Scientist: The target is an ATPase from Saccharothrix, possibly a single domain: MGFPDRIERVVEIAQPPGAVWAAITTAEGLGAWFGDDATIDLRPGGTARMSWNDGPTVEMRVERVEEPTVFGFTWPMFGLPEDDPRRSYVEFTLEPVGSGTRLTVVETGFAQLSEDLYGKAYDAHREGWASELGELVDHVNGT

The starting binder is a nanobody, numbered sequentially: QVQLVESGGGLVQPGRSLRLSCAASGYTYNFFSAAWYRQAPGKQRELVASIIFDNIKKYADSVKGRFTISRDNGKNTVYLQMNSLKPEDTAVYYCNVDGGEYWGQGTQVTVSS

Structure prediction before any mutation:
């Protein structure tokens, strides 16, 4: 098997899509589960900025906004040398399921990387999403 | 197979500090994630601090501002600096790396006057 270009994770959230949408597309929402502080201009081509205490500040570009079902952005890949300009694309998709929401995250763009960089970046993002989606679920279900 | 050895625990008075270490062996590359968990008697193991996405640090609310996770990739070691310790921090502390299933024996921290 060649190197996968795709990370996909699905979580079930016991809150309706509108609540999940607010958690992933507002500064207040993103700053509650994803980062320690956030700003976002929620429109295609807009800039979002995430920062973590004792950690990085990351600039995202908003690529896709289809409220309340699709939110997509690009951002730098973690695990790369500092100032590497290559970015991945992340897309959240929300589907109503009963009174709750199925959230899918898909990240692509790892095929840009040479073999010596690929494994660390891909694994860091795969495990990072596993962690952050757990926090999202806890945050939204605890609201 | 990764082997993890936690150390640095002990009995300390409230308000004091401890630094825990987690030495990982069996690695051929740097971690991209690490975490410290703790388990008090009769309670479930809880996440205390983590490094995710290679360099993002996350903390449980109960320890924010008091605990700091860090690592030294040259030594394959993860640290937890615990300041302003409280009796509620009493637990066995465990580390984990790269989201794996590998656990050590843990190190006991007891905060007692």
């Amino acid at each position: 098997m060649g190197f996968p270009d795709r990370i996909e994770r699905v979580v079930e959230i016991a809150q309706p899509p509108g609540a999940v949408w607010a958690a992933i597309t507002t500064a207040e929402g993103l700053g509650a589960w994803f980062g320690d502080d956030a700003t976002i201009d929620l429109r295609p081509g807009g800039t979002a900025r995430m920062s973590w205490n004792d950690g990085p500040t990351v600039e995202m570009r908003v690529e896709r906004v289809e409220e309340p079902t699709v939110f997509g952005f690009t951002w730098p890949m973690f695990g790369l040398p500092e100032d590497d300009p290559r970015r991945s694309y992340v897309e959240f998709t929300l589907e109503p399921v009963g009174s709750g929401t199925r959230l899918t995250v898909v990240e692509t763009g790892f095929a840009q990387l040479s073999e010596d960089l690929y494994g660390k970046a891909y694994d860091a993002h795969r495990e990072g999403w596993a962690s952050e989606l757990g926090e999202l679920v806890d945050h939204v279900n605890g609201t | 197979q990764v082997q993890l050895v936690e150390s640095g625990g002990g009995l300390v008075q409230p308000g004091r500090s401890l630094r825990l270490s987690c030495a990982a062996s069996g690695y051929t590359y740097n971690f991209f994630s690490a975490a410290w968990y703790r388990q008090a008697p009769g309670k479930q193991r809880e996440l205390v601090a983590s490094i995710i996405f290679d360099n993002i640090k996350k903390y449980a609310d109960s320890v924010k501002g008091r605990f700091t996770i860090s690592r030294d990739n040259g030594k394959n070691t993860v640290y937890l600096q615990m300041n302003s310790l409280k009796p509620e921090d009493t637990a066995v502390y465990y580390c984990n790396v790269d989201g794996g299933e590998y656990w050590g024996q843990g190190t006991q921290v007891t905060v007692s006057s």

All structures and binding effects here are computed predictions, not measurements.

I'm tempted to drop the binder mutant with leucine in place of Asn55 and tyrosine in place of Lys58. Would I miss a better binder?

Colleague: No, predicted binding declines sharply. Asn55 touches target Pro56, while Lys58 hydrogen-bonds to the target's Trp33 and Phe34 backbone and forms salt bridges with Glu132 and Glu135. The mutant has no reliable pose, perhaps because tyrosine lacks the charge.

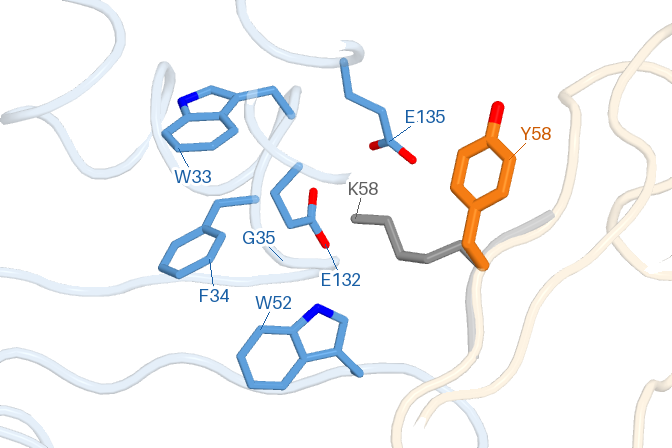
Tyrosine (orange) in place of Lys58 (gray), overlaid on the parent pose, with target Trp33, Phe34, Glu132 and Glu135 (blue). The close-ups each come from a single predicted structure, whose polar contacts are dashed; a bond that most other predictions lack is treated as absent in the text.

Scientist: Is leucine in place of Ile52, with asparagine in place of Asp98, neutral for binding?

Colleague: No, it's predicted to be very detrimental. Ile52 rests against target Ser131 and Glu132, whereas Asp98 has no steady partner. The pose becomes uncertain; leucine's different branching may fit poorly, but neither change is isolated.

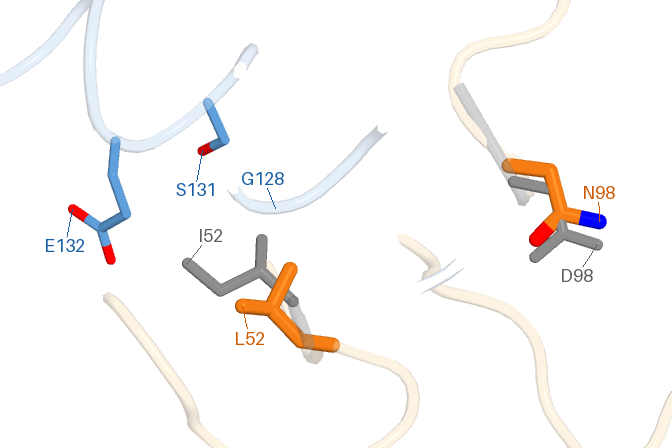
Leucine at 52 and asparagine at 98, overlaid near target Ser131 and Glu132.

Scientist: Assess whether leucine in place of Phe32, with aspartate in place of Phe53, gains or loses affinity.

Colleague: It's expected to lose a great deal. Phe32 lies along target Asp123, Ala124 and Glu127, and Phe53 nestles among target Trp75, Phe78, His125, Gly128 and Trp129. No dependable pose emerges, plausibly because that aromatic pocket suits a charge badly.

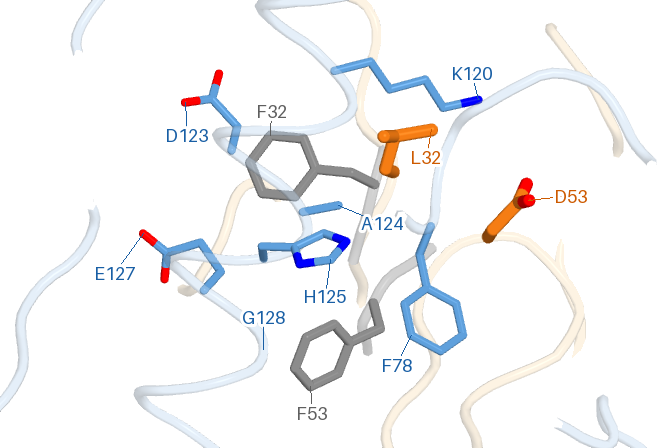
Leucine at 32 and aspartate at 53, overlaid near target Phe78, His125 and Glu127.

Scientist: What happens with leucine in place of the binder's Asp54 and alanine in place of Asp98?

Colleague: Predicted binding goes down. Asp54's salt bridge to target Lys120 disappears, and the binder docks differently, with leucine against target Phe34, Trp52 and Trp75. Position 98 has no lasting contact either way.

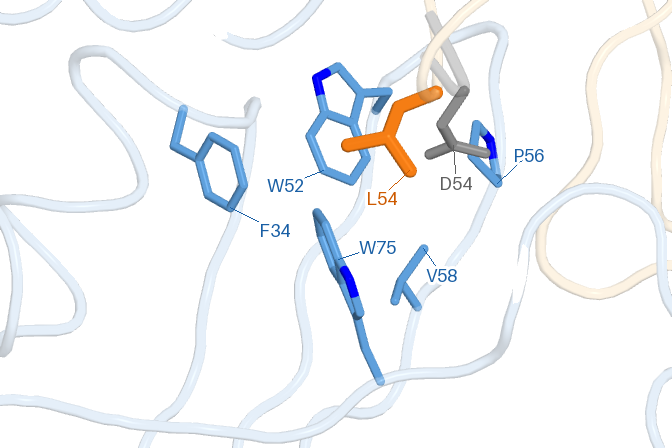
Leucine at 54 near target Phe34, Trp52 and Trp75, with the parent overlaid on the new pose.

Scientist: Does methionine in place of Phe53, with histidine in place of Lys57, favour binding or disfavour it?

Colleague: The prediction disfavours it. Methionine keeps much of the pocket but trades target Phe78 for Glu132. Histidine meets target Trp52, giving up lysine's salt bridge to target Asp54. The pose shifts, taking binder Phe32 off target Asp123 and Glu127. Either change could be responsible.

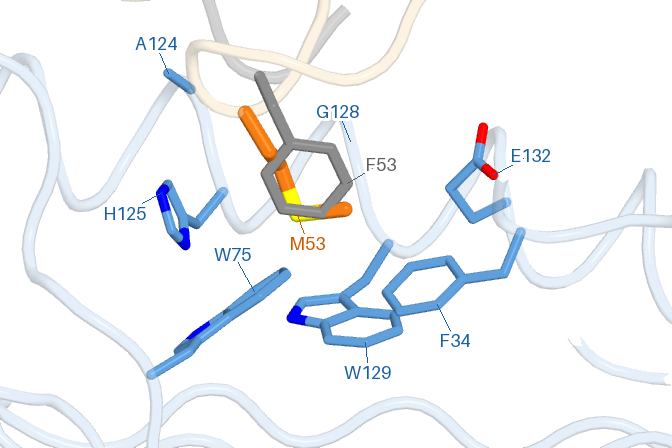
Methionine at 53 among target Trp75, His125 and Trp129.

Scientist: Would dropping histidine in place of Phe32, with tyrosine in place of Asp98, mean missing a better binder?

Colleague: Yes, keep it; it's predicted to bind better and becomes the parent sequence. In CDR1, histidine retains phenylalanine's partners, reaches target Lys120 and adds a backbone hydrogen bond to target Glu127. Tyr98 in CDR3 now touches that glutamate, and binder Ser33 hydrogen-bonds to it. Together these may outweigh the CDR2 contacts lost with target Trp129, Gly79 and Pro56.

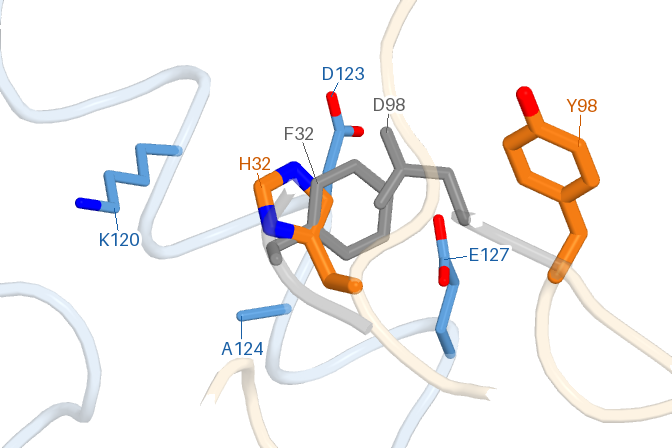
Histidine at 32 and tyrosine at 98 with target Lys120, Asp123, Ala124 and Glu127.

Scientist: Is aspartate in place of Lys58, with asparagine in place of Tyr98, neutral?

Colleague: No, it's computed to be severely detrimental. The pose is unresolved, but aspartate would bring negative charge to target Glu132 and Glu135, lysine's partners. Asparagine also removes the ring lying against target Glu127.

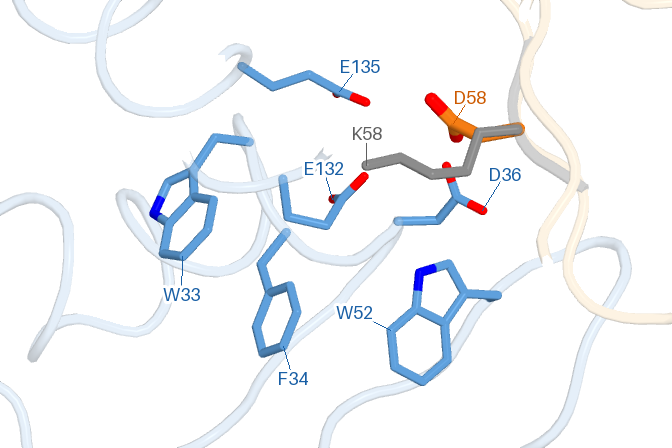
Aspartate at 58, overlaid near target Asp36, Glu132 and Glu135.

Scientist: Is phenylalanine in place of Ser33, with lysine in place of Asn55, likely to gain or lose affinity?

Colleague: A large loss is predicted. Ser33 hydrogen-bonds to target Glu127, while Asn55 only grazes target Asp54. The mutant can't be placed reliably; a bulky ring without serine's hydroxyl may crowd the target helix, though the lysine could also hurt.

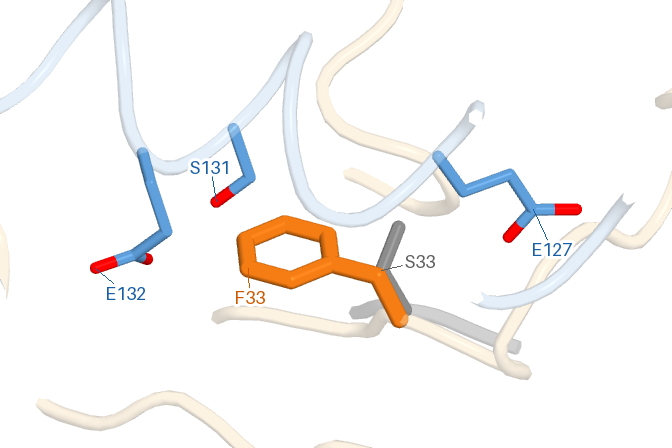
Phenylalanine at 33, overlaid near target Glu127, Ser131 and Glu132.

Scientist: What happens with valine in place of Ile56 and aspartate in place of Gly99?

Colleague: Modelled binding falls steeply. Ile56 sits against target Trp52, Gly55, Pro56 and Phe78, and Gly99 skims target Glu127, Ala130 and Ser131. Without a trustworthy pose, I can only infer that valine covers less hydrophobic surface or that aspartate repels Glu127.

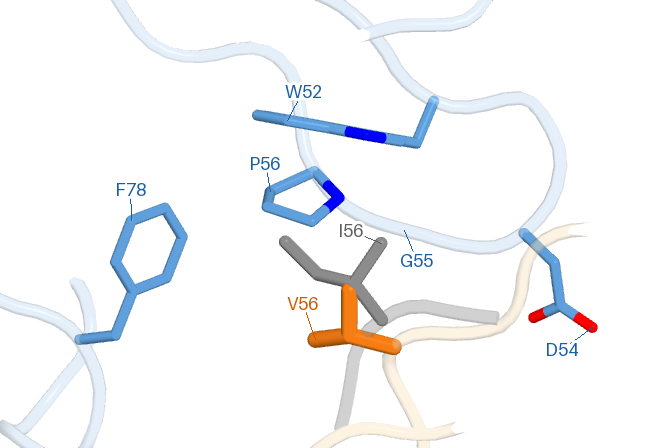
Valine at 56, overlaid near target Trp52, Pro56 and Phe78.

Scientist: Does arginine in place of Ser33, with glycine in place of the binder's Asp54, favour binding?

Colleague: It's predicted to disfavour it strongly. The side chains bonding to target Glu127 and Lys120 both go, and no clear pose remains. Arginine complements glutamate in charge but may be too large here.

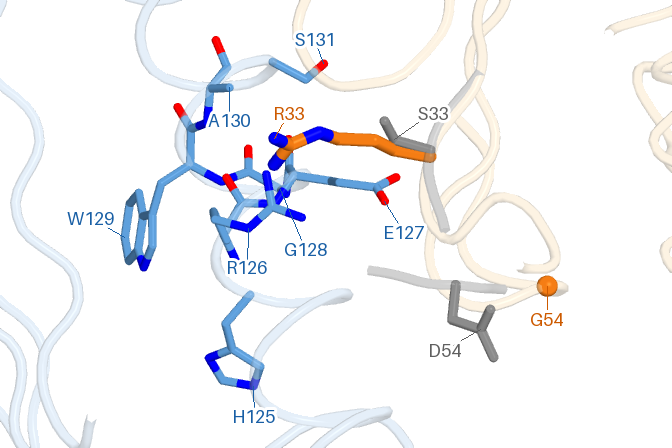
Arginine at 33 and glycine at 54, overlaid with target Glu127, Gly128 and Ser131.

Scientist: Would I miss a better binder by dropping aspartate in place of Phe53 with leucine in place of Lys58?

Colleague: No, expected binding is far weaker. This removes both the ring in the target's aromatic pocket and the charge facing its Glu132 and Glu135. Either loss might explain why the pose is undetermined.

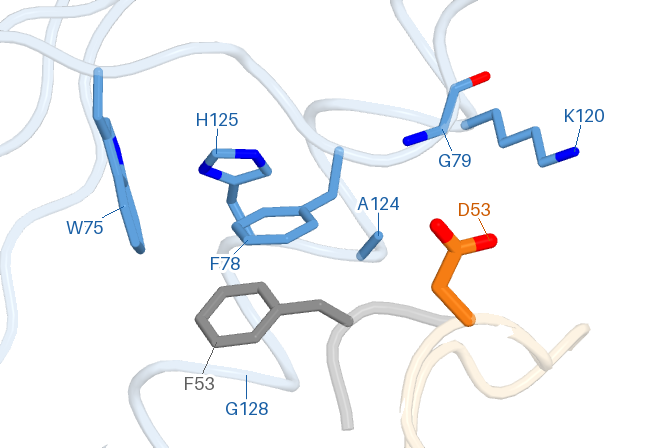
Aspartate at 53, overlaid near target Trp75, Phe78 and His125.

Scientist: Is tyrosine in place of Asn55 a neutral change?

Colleague: No, it's predicted to be highly detrimental. Asparagine only brushes target Asp54, whereas tyrosine leans on target Pro56. Binder Phe53 gains target Glu132, and framework Leu47 loses target Glu135. These small differences don't explain so large a decline.

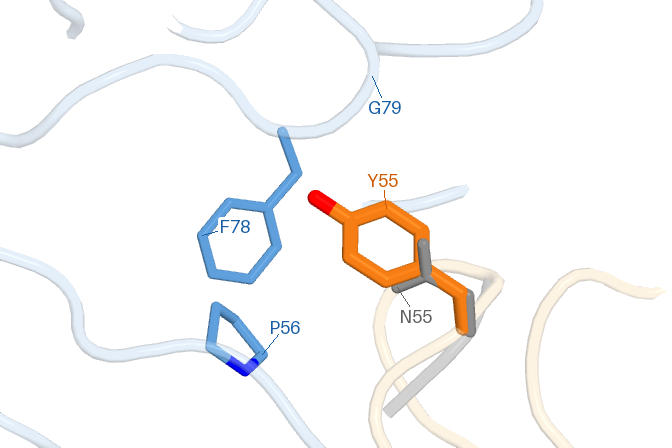
Tyrosine at 55 with target Pro56, Phe78 and Gly79.

Scientist: Assess methionine in place of the binder's Asp54: gain or loss?

Colleague: A large loss of predicted affinity. The salt bridge to target Lys120 goes, and methionine meets target Trp52, Pro56, Val58 and Trp75 in a different pose. As with leucine, a hydrophobic side chain here may encourage a poorer orientation.

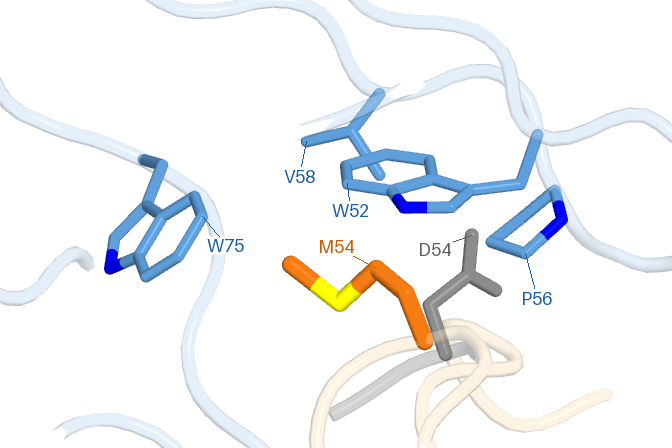
Methionine at 54 near target Trp52, Pro56, Val58 and Trp75, with the parent overlaid on the new pose.

Scientist: What happens with phenylalanine in place of Tyr29 and arginine in place of the binder's Asp54?

Colleague: Computed binding drops a long way. Tyr29 only glances off target Arg126 and Glu127, while Asp54 pairs with target Lys120. Arginine might repel that lysine, though there's no convincing pose to check.

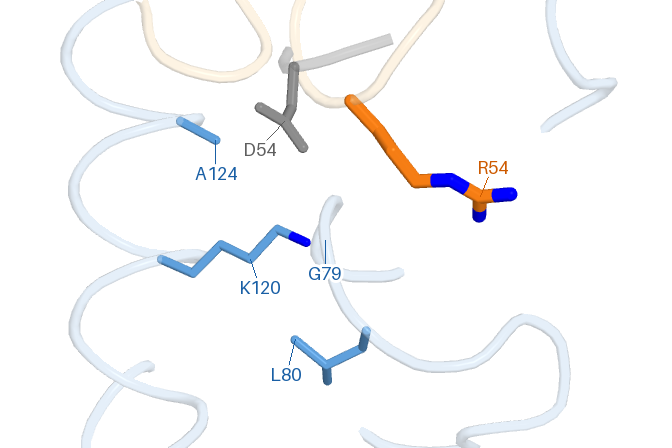
Arginine at 54, overlaid near target Gly79 and Lys120.

Scientist: Does lysine in place of Tyr29 favour binding or disfavour it?

Colleague: It's predicted to favour it, and joins the parent sequence. Tyrosine's marginal contacts give way to a salt bridge with target Asp123, which apparently outweighs the like charge of target Arg126 nearby.

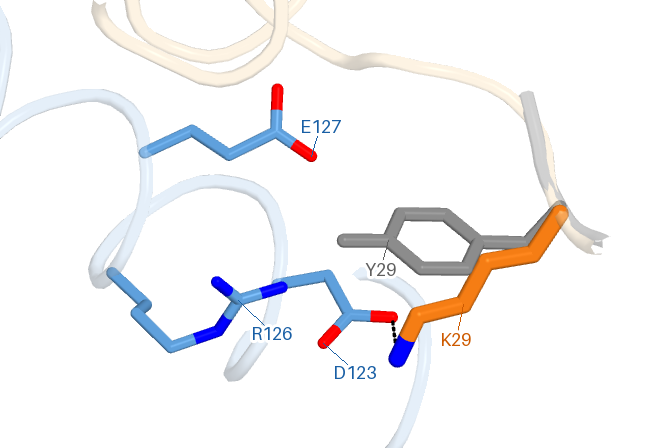
Lysine at 29 with target Asp123, Arg126 and Glu127.

Scientist: Suppose I drop serine in place of Phe53. Do I miss a better binder?

Colleague: No, predicted binding declines drastically. In the parent sequence, Phe53 contacts target Phe34, Trp75, Phe78, His125 and Gly128. Small, polar serine yields no settled pose, probably because it leaves that pocket empty.

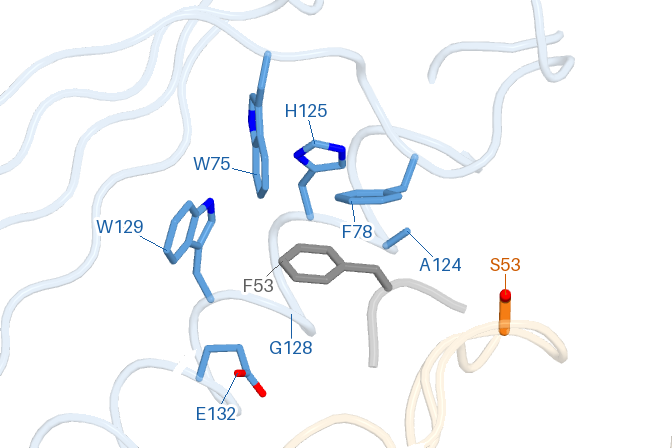
Serine at 53, overlaid near target Trp75, Phe78 and His125.

Scientist: Is asparagine in place of Phe31, with leucine in place of Ile52, neutral?

Colleague: No, it's modelled as very harmful. Phe31 hardly reaches target Glu127, and Ile52 rests on target Glu132. Both mutants carrying this leucine lack a credible pose, which suggests, without isolating it, that shape matters at 52.

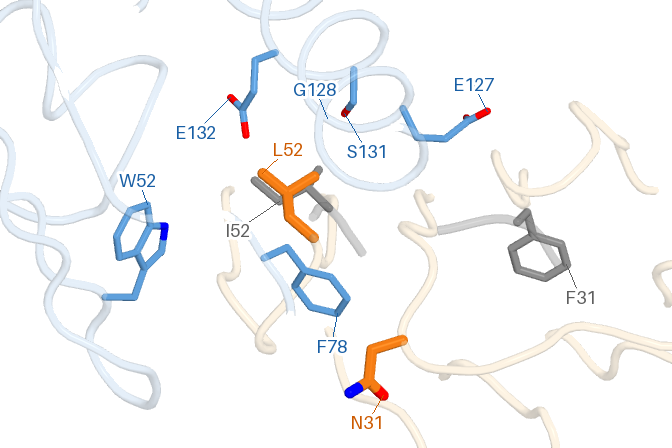
Asparagine at 31 and leucine at 52 with target Glu127, Ser131 and Glu132.

Scientist: Should tryptophan in place of Phe31, with glutamine in place of Lys58, gain or lose affinity?

Colleague: It's expected to lose heavily. Glutamine can hydrogen-bond but can't reproduce lysine's salt bridges to target Glu132 and Glu135. Tryptophan adds bulk near target Glu127, and with the pose uncertain, its share is unknown.

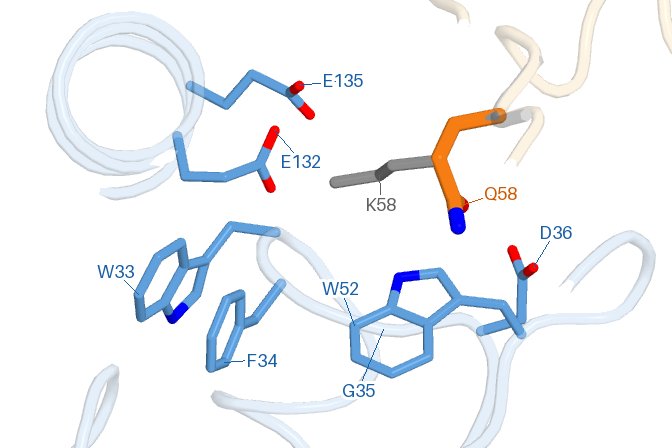
Glutamine at 58, overlaid near target Trp33, Phe34, Glu132 and Glu135.

Scientist: Which design is best overall?

Colleague: The one with lysine in place of Tyr29, histidine in place of Phe32 and tyrosine in place of Asp98. It has a confidently modelled interface and is predicted to bind far better than the start: QVQLVESGGGLVQPGRSLRLSCAASGYTKNFHSAAWYRQAPGKQRELVASIIFDNIKKYADSVKGRFTISRDNGKNTVYLQMNSLKPEDTAVYYCNVYGGEYWGQGTQVTVSS

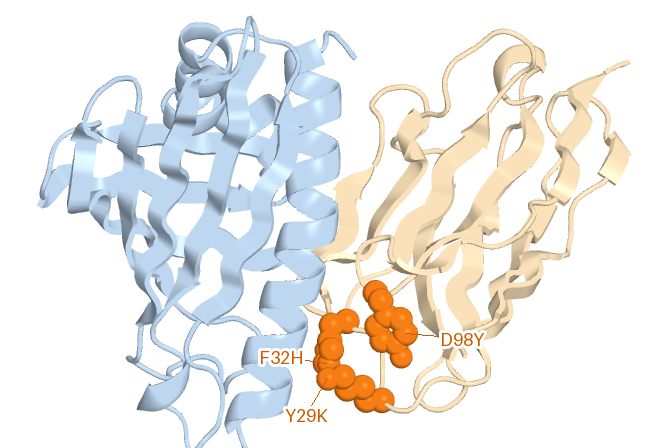
The final complex, with the target pale blue, the binder pale orange and the changed side chains as orange spheres.

Scientist: So what does this target want from a binder?

Colleague: The predictions favour preserving CDR2: aromatic Phe53 in the pocket around target Trp75 and Phe78, positive Lys58 facing target Glu132 and Glu135, and probably the isoleucines at 52 and 56 and lysine at 57. They also favour keeping binder Asp54 and Asn55, although neither has a steady contact in the final model.

The gains lie along the target helix bearing Asp123 and Glu127, with a positive side chain at binder position 29 for the aspartate, and His32, a small Ser33 and Tyr98 around the glutamate. The predictions argue against small polar residues at 53, hydrophobic ones at 54 and tyrosine at 55, and, from paired changes only, against bulk at 33 or losing the positive charge at 58.